Designing a minibinder against a PIN domain-containing protein

The target is a PIN domain-containing protein from Enterobacterales.

Target sequence: MPFERQKCVVDTNVLSDFYQCECLKLIWDLYPQGVWIDPYVSEELKVRYMLDVQHELQQLGLFYNFTNNYEPEHYLEMAEIKSRRRALKTADISCIVNAKMNDATCLSADNAVYKTCTERGLKAARHGGILEECVRRELITRGKAREYFLAFLDRGLTMKPSVRDELLAIFTDGR

Starting binder: SLEAFLEKIMAIYNKFMENVANGTDLADQDAEEDDGESGNMSDEEDLREYLQILMDLLIKMLQ

This is the structural model for those sequences.
Amino acid sequence: MPFERQKCVVDTNVLSDFYQCECLKLIWDLYPQGVWIDPYVSEELKVRYMLDVQHELQQLGLFYNFTNNYEPEHYLEMAEIKSRRRALKTADISCIVNAKMNDATCLSADNAVYKTCTERGLKAARHGGILEECVRRELITRGKAREYFLAFLDRGLTMKPSVRDELLAIFTDGR
Amino acid sequence: SLEAFLEKIMAIYNKFMENVANGTDLADQDAEEDDGESGNMSDEEDLREYLQILMDLLIKMLQ
């Protein structure tokens, strides 16, 4: 198989950055088996980012799956995660539970989400890893990935300087 | 069983309250993380978000 079939859950920060930098379609290209969004993420995007996901994704022709079927055991897991990592917001935590529920990769900018996913055997990716995968699958060039990454940084994406410099080097080392 | 379920809820609640009282958090132990917006913005906000999760749980159980 030339491509691996995957699903993803997208958090507010990843979705907002890719939307505003006009590369949101790349996420759908990476995850042809589906993109999941839940009510907590949808509400945060609407209230905090002034972004009506249903309307804006419809305008782009991008269809997503809405996770509206949480059961008590899912809410228990959210509460357990919150008790261990108080700094995580509800929408961050719900992404982790949603990803487990749907056997999906959790796309998030937050290192605590990434670590929580790793601890629980879940796959996670951040902006840099998403762009690297896009390059690996030949969806964009390294030069284009560098442009998008710089745009994310301009929007306020933060990370350790050593991680940032490593990613920039990866996107600069070309052909 | 219902008894086992309630025990899980109580254990999670007790763990959360212990972490609030002690000011401890797994995310706070890794100072090398780029989580500048995370952290203790207020105990009231953290408690509110936790209670929202529990409220949603209770609503679902009553259905």

All structures and outcomes here are computed predictions, untested by experiment.

1. What happens if the starting binder, our first baseline, takes E33D, N40L and D43V together? Its E33 and N40 have no steady partner, while D43 forms a salt bridge with target R86. The set is predicted to be neutral, and the baseline stays. D33 now pairs with target K115, and L40 lies against target R86 and A87, but V43 only grazes R86 and binder F16 loses touch with that arginine. Gains and losses may cancel.

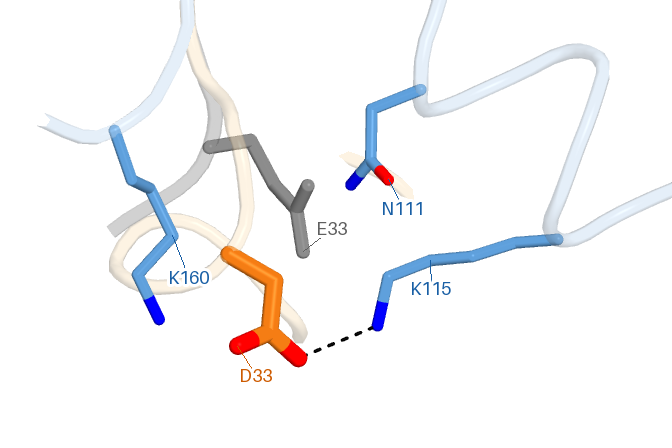
E33D near target N111, K115 and K160, with the old side chain gray, the new one orange and target residues blue. Throughout, dashed lines are the polar contacts of just the one model drawn; some don't hold up in repeat predictions, and the text doesn't count them.

2. How does an aromatic ring fare in helix 2, with L26Y? The leucine rests on target R85, and its backbone hydrogen-bonds to that of target R84. The variant ranks about level and is set aside. Y26 trades both contacts for packing against target R86, perhaps an even exchange.

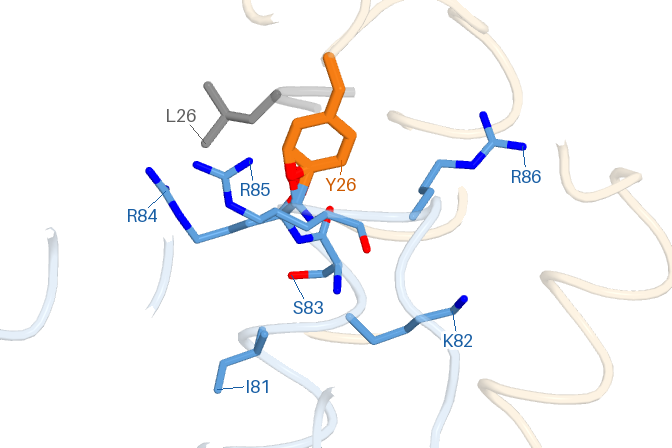
L26Y beside the target stretch from I81 to R86.

3. What does removing a charge from helix 1 with K15Q do? The lysine only brushes target S83. Predicted affinity hardly moves, so the baseline stands. Q15 has no lasting contact, while binder D30 gains a salt bridge with target R85. The lysine probably contributes little here.

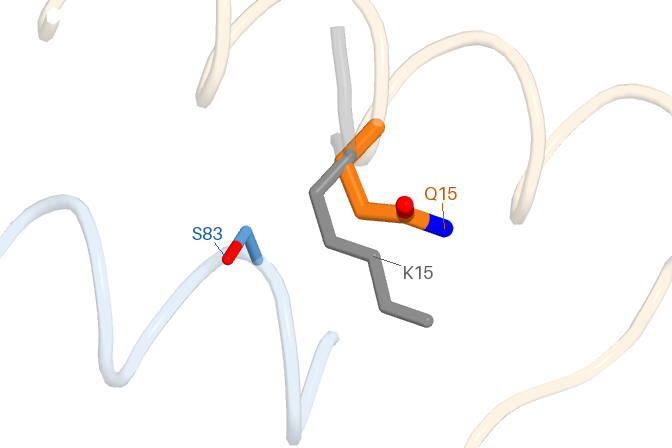
K15Q next to target S83.

4. What about trading a ring for a branched side chain in helix 3, with Y50L? The tyrosine sits against A79 and K82 on a target helix. This design ranks far higher and becomes the baseline. L50 touches the same residues, while binder I12 now reaches target L76 and binder L54 reaches A79. Some contacts go, including the hydrogen bond from binder E49 to target T90. A plausible reading is that leucine fits over the small alanine better than a bulky tyrosine does, letting neighboring nonpolar side chains settle in.

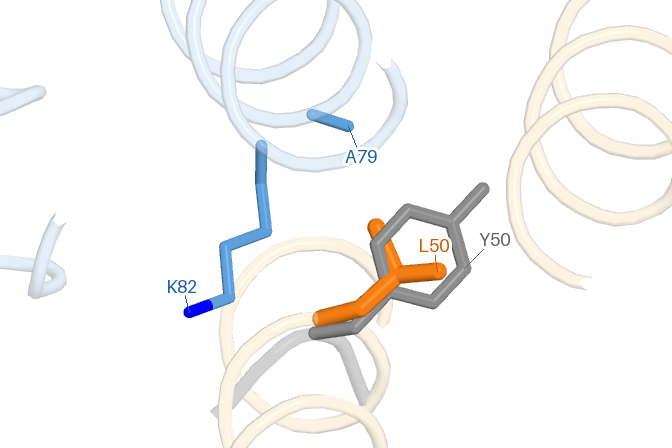
Y50L with target A79 and K82.

5. Suppose we combine K8Y, D25Y and D30Q: what follows? Binder K8 touches target L76, loop residue D25 lies against target R85 and hydrogen-bonds to the backbone of target A87, and binder D30 forms a salt bridge with target K115. Predicted affinity is far lower, and the edits are dropped. The binder shifts on the target: Y8 still meets L76, Y25 rests on target R86 without the hydrogen bond, and Q30 has no stable partner. Removing two acidic anchors beside a basic surface is a likely cause, though the edits cannot be separated.

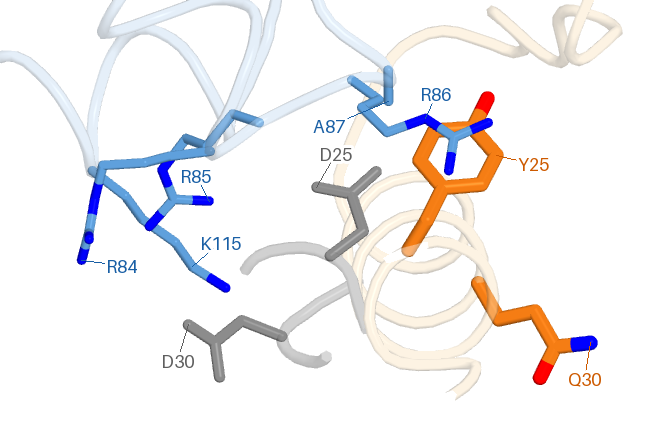
D25Y and D30Q with target R84 to A87 and K115.

6. What comes of trimming an aspartate in helix 3 with D46A? It forms salt bridges with target K82 and K89 and leans on target R86. The edit is predicted to be beneficial and joins Y50L in the baseline. A46 still touches R86, binder M41 now meets K89, and binder E49 hydrogen-bonds to target T90, including its backbone. The old salt bridges may not repay the cost of stripping water from a carboxylate, and a compact, helix-favoring alanine may let its neighbors engage.

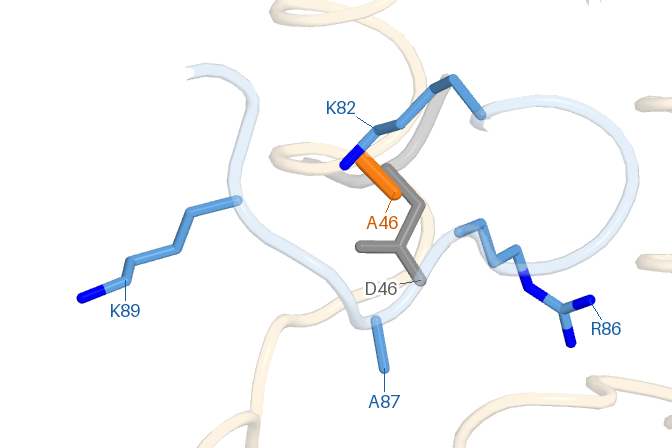
D46A among target K82, R86, A87 and K89.

7. How does helix 3 respond to A46G, L50Q and I53V? On the target, A46 touches R86, L50 covers A79 and K82, and I53 nestles among Y75, M78, A79, K82 and T90. The variant ranks far lower and is discarded. G46 only skims K82 and R86, and V53 keeps just A79. Q50 retains the leucine's partners and adds hydrogen bonds to target S83 and the A79 backbone. These apparently fail to offset a smaller nonpolar surface and a glycine that may loosen the helix, but no single edit can be blamed.

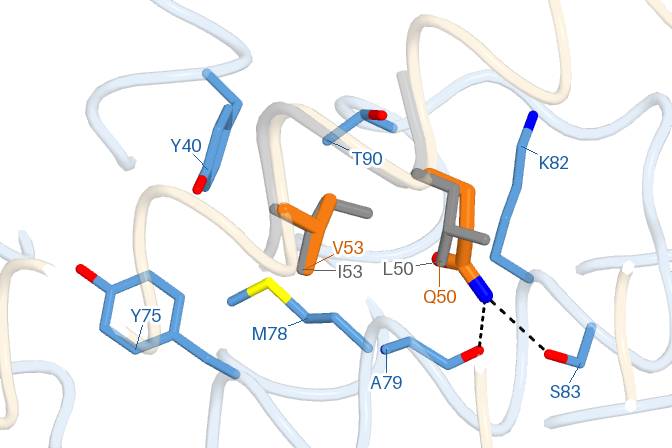
I53V and L50Q facing target Y75, M78, A79, K82, S83 and T90.

8. Does moving a side-chain branch matter, as in I53L? The isoleucine contacts target Y75, M78, A79, K82 and T90. Predicted affinity is about the same, and the baseline keeps I53. L53 holds all of these except Y75, suggesting that either of these equally sized nonpolar residues can fill the site.

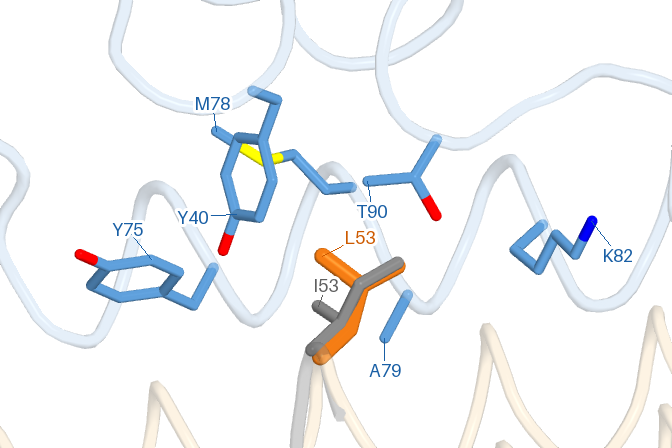
I53L with target Y40, Y75, M78, A79, K82 and T90.

9. What if an acid in helix 2 is lengthened, with D34E? The aspartate lies against target N111 and forms a salt bridge with target R126. The edit is predicted to be neutral and is left out. E34 keeps N111 but gives up the salt bridge, which therefore seems to add little.

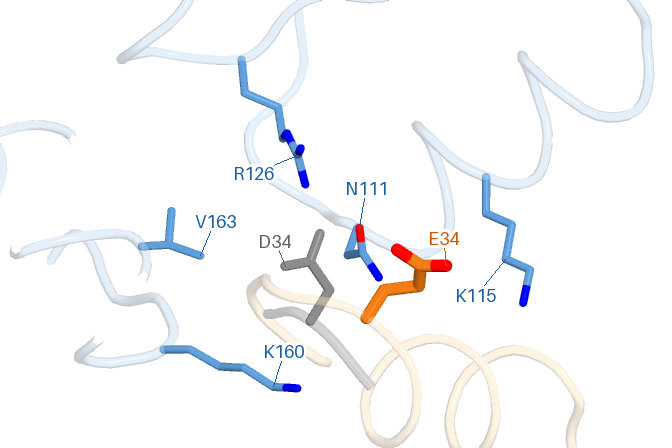
D34E near target N111, K115, R126, K160 and V163.

10. Where do F5N, A46I and D56L take us? Binder F5 covers target P72, E73 and L76, A46 meets target R86, and D56 hydrogen-bonds to target Y40 while touching target Y75. The result is a far poorer predicted binder, so the baseline holds. N5 finds no steady partner, I46 stays on R86, and L56 keeps only Y75. Binder I12 also loses target L76, and binder F16 and N19 lose target S83. Helix 1 seems to be loosened along its length, whether by polar N5, by crowding from I46 or by the combination.

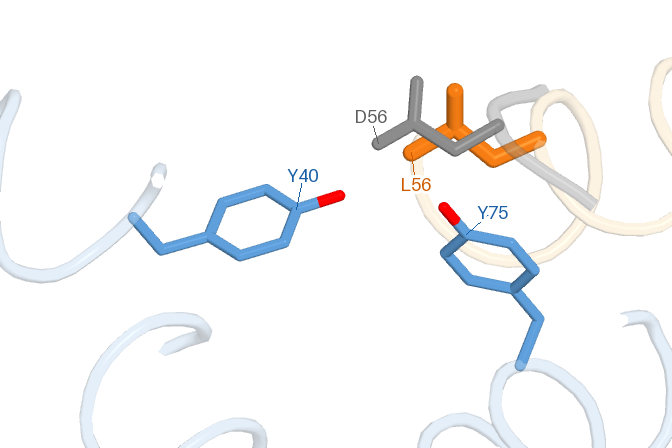
D56L beside target Y40 and Y75.

11. What is the effect of taking a charge out of the binder's first loop with D25Q? The aspartate rests on target R85 and R86 and hydrogen-bonds to the target backbone at R86 and A87. The ranking is essentially unchanged, as is the baseline. Q25 preserves those hydrogen bonds, though it leaves R85. Bonding to the backbone may matter more here than the charge does.

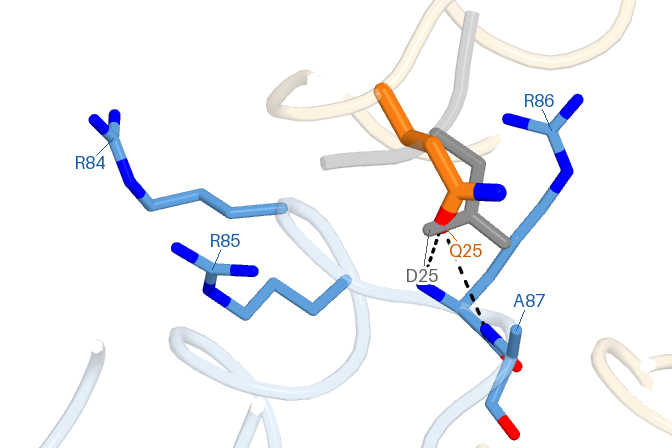
D25Q along target R84, R85, R86 and A87.

12. And if a charge is added next door, with L26E? The leucine lies across target R84 and R85, sharing a backbone hydrogen bond with R84. This is a comparable predicted binder and is not adopted. E26 retains those contacts and forms salt bridges with both arginines, but it also approaches target E119. That repulsion, together with contacts lost by binder A27 and D30, could offset the attraction.

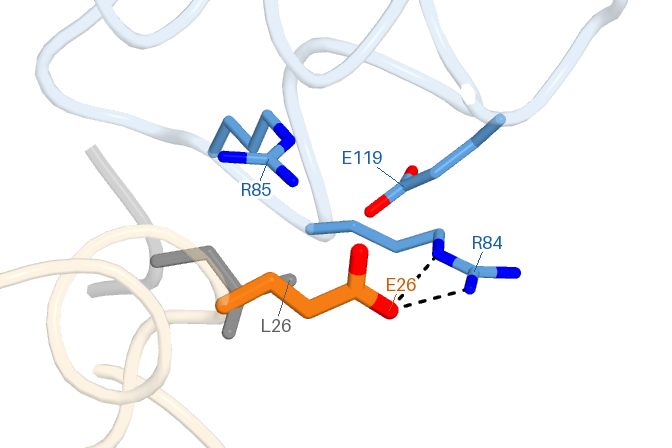
L26E with target R84, R85 and E119.

13. How do L57W, K60V and M61W play out at the end of helix 3? L57 touches target P72, Y75 and L76, K60 touches target E71, P72 and Y75, and M61 meets P72. Together they are predicted to be deleterious, and none is kept. W57 holds the leucine's partners and hydrogen-bonds to the P72 backbone, V60 loses E71, and W61 makes no consistent contact. Binder F5 and K8 come away from L76, so the added bulk may crowd helix 1.

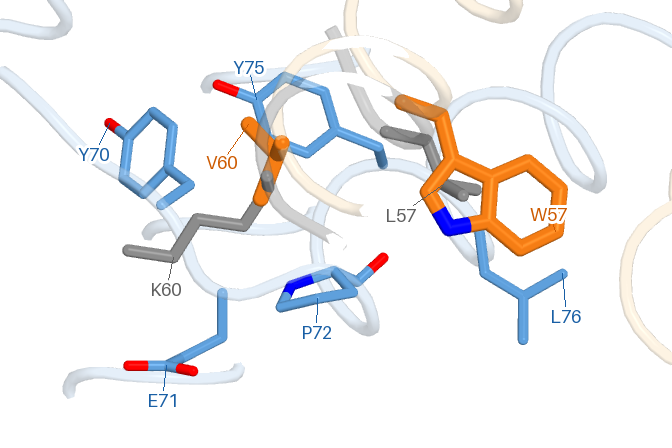
L57W and K60V near target Y70, E71, P72, Y75 and L76.

14. What should we expect from F5Y, D28L and L57Y? F5 lies on target P72, E73 and L76, D28 scarcely reaches target A87, and L57 contacts target P72, Y75 and L76. The design ranks alongside the baseline, which remains in place. Y5 has no steady contact, L28 settles against A87, and Y57 keeps P72 and L76. Either the lost contacts matter little or the new packing from helix 2 compensates.

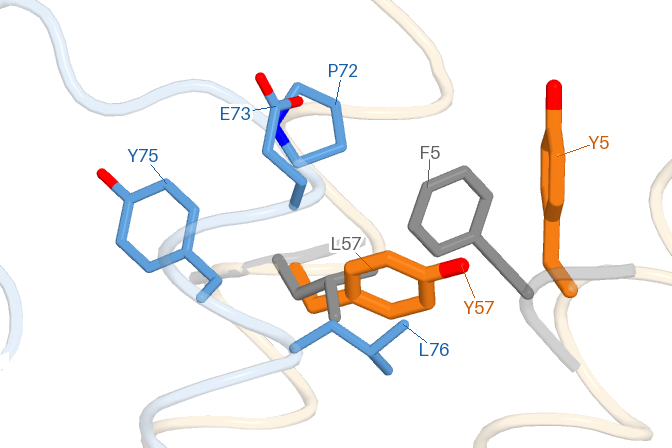
L57Y and F5Y with target P72, E73, Y75 and L76.

15. How do D35G, I53L and L57A fare together? Loop residue D35 grazes target T158 and M159, I53 sits among target Y75, M78, A79, K82 and T90, and L57 meets target P72, Y75 and L76. Predicted affinity is higher, and all three enter the baseline. G35 brushes target K160, L53 keeps M78 and A79, A57 keeps Y75 and L76, and binder K15 gains packing against target S83. These contacts do not readily explain the gain. Since I53L alone is neutral, less bulk at 57 or a freer loop at 35 may be responsible.

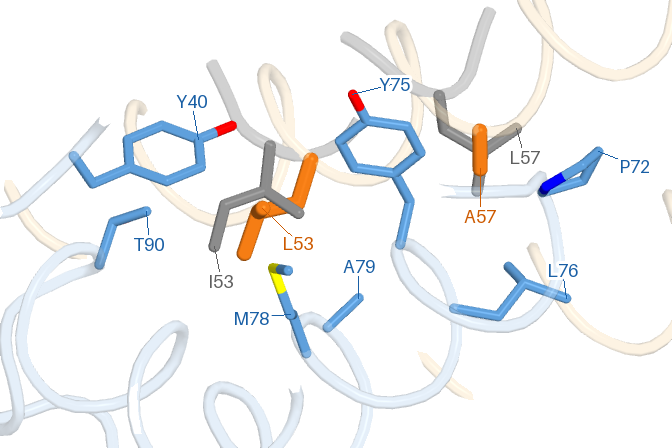
I53L and L57A facing target P72, Y75, L76, M78, A79 and T90.

16. What does E33D do by itself in this setting? Binder E33 now hydrogen-bonds to target N111, forms a salt bridge with target K115 and bonds through its backbone to target K160. Predicted affinity shows no real change, and E33 stays. The shorter D33 loses N111 but holds the rest, so either acid seems adequate.

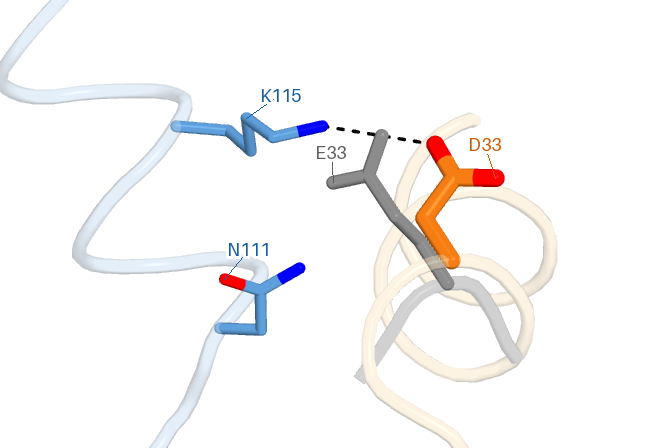
E33D beside target N111 and K115.

17. What happens with F16K, N19G and D25M, in helix 1 and the loop after it? F16 lies against target S83 and R86, N19 hydrogen-bonds to the S83 backbone, and D25 touches target R85 and bonds to the backbone of target R86 and A87. The variant ranks far lower and is not retained. The binder changes position, K16 only just reaches S83, and G19 and M25 have no steady partners. Binder V20 and T24 also lose R86. Missing hydrogen bonds and a lysine placed near target arginines could both contribute, in unknown shares.

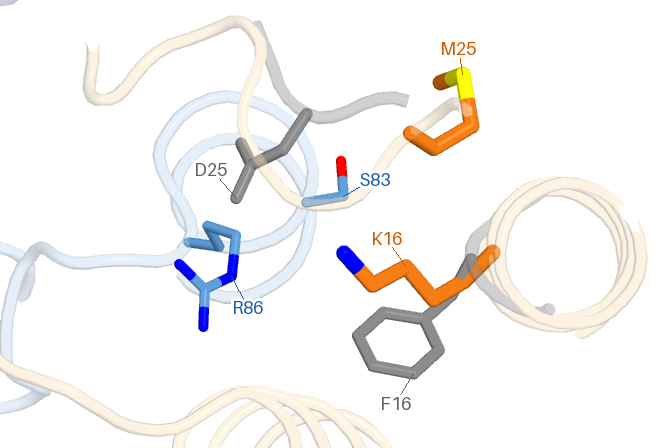
D25M and F16K with target S83 and R86, the old binder overlaid on the new pose.

The best design is the one from step 15, which carries D35G, D46A, Y50L, I53L and L57A. It ranks far higher than the start, and its interface is predicted with confidence.

Final binder: SLEAFLEKIMAIYNKFMENVANGTDLADQDAEEDGGESGNMSDEEALRELLQLLMDALIKMLQ

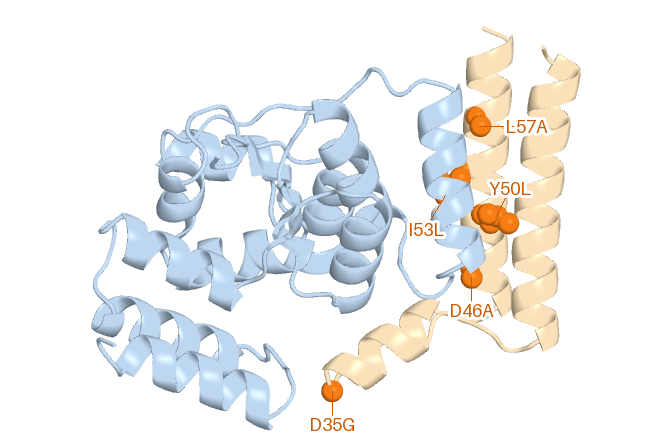
The whole final complex, with the target pale blue, the binder pale orange and side chains that differ from the start as orange spheres.

So what does this target want from a binder? Along the target helix from P72 to S83, the predictions favor nonpolar side chains of modest size. The clearest case is leucine rather than tyrosine at binder position 50, over target A79 and K82. Alanine is favored over aspartate at binder position 46 despite the lost salt bridges, isoleucine or leucine serves at 53, and alanine suffices at 57 in the combination tried. Binder I12 and L54 complete this face.

Around target S83 to A87, the favored design supplies packing from binder F16 and hydrogen bonds to the target backbone from binder N19, D25 and L26. Glutamine also serves at 25, and position 26 accepts quite different side chains. Binder acids D30, E33, D34 and D43 pair with basic target residues, although changing the length of the acid at 33 or 34 makes little predicted difference.

The warnings all come from grouped edits, so they apply to combinations. The predictions disfavor thinning the nonpolar face at binder positions 46, 50 and 53, loading the end of helix 3 with tryptophans, and joining a polar residue at 5 with larger nonpolar ones at 46 and 56. They also disfavor losing the hydrogen bonds from position 25 along with the nearby anchors at 16 and 19, or at 30.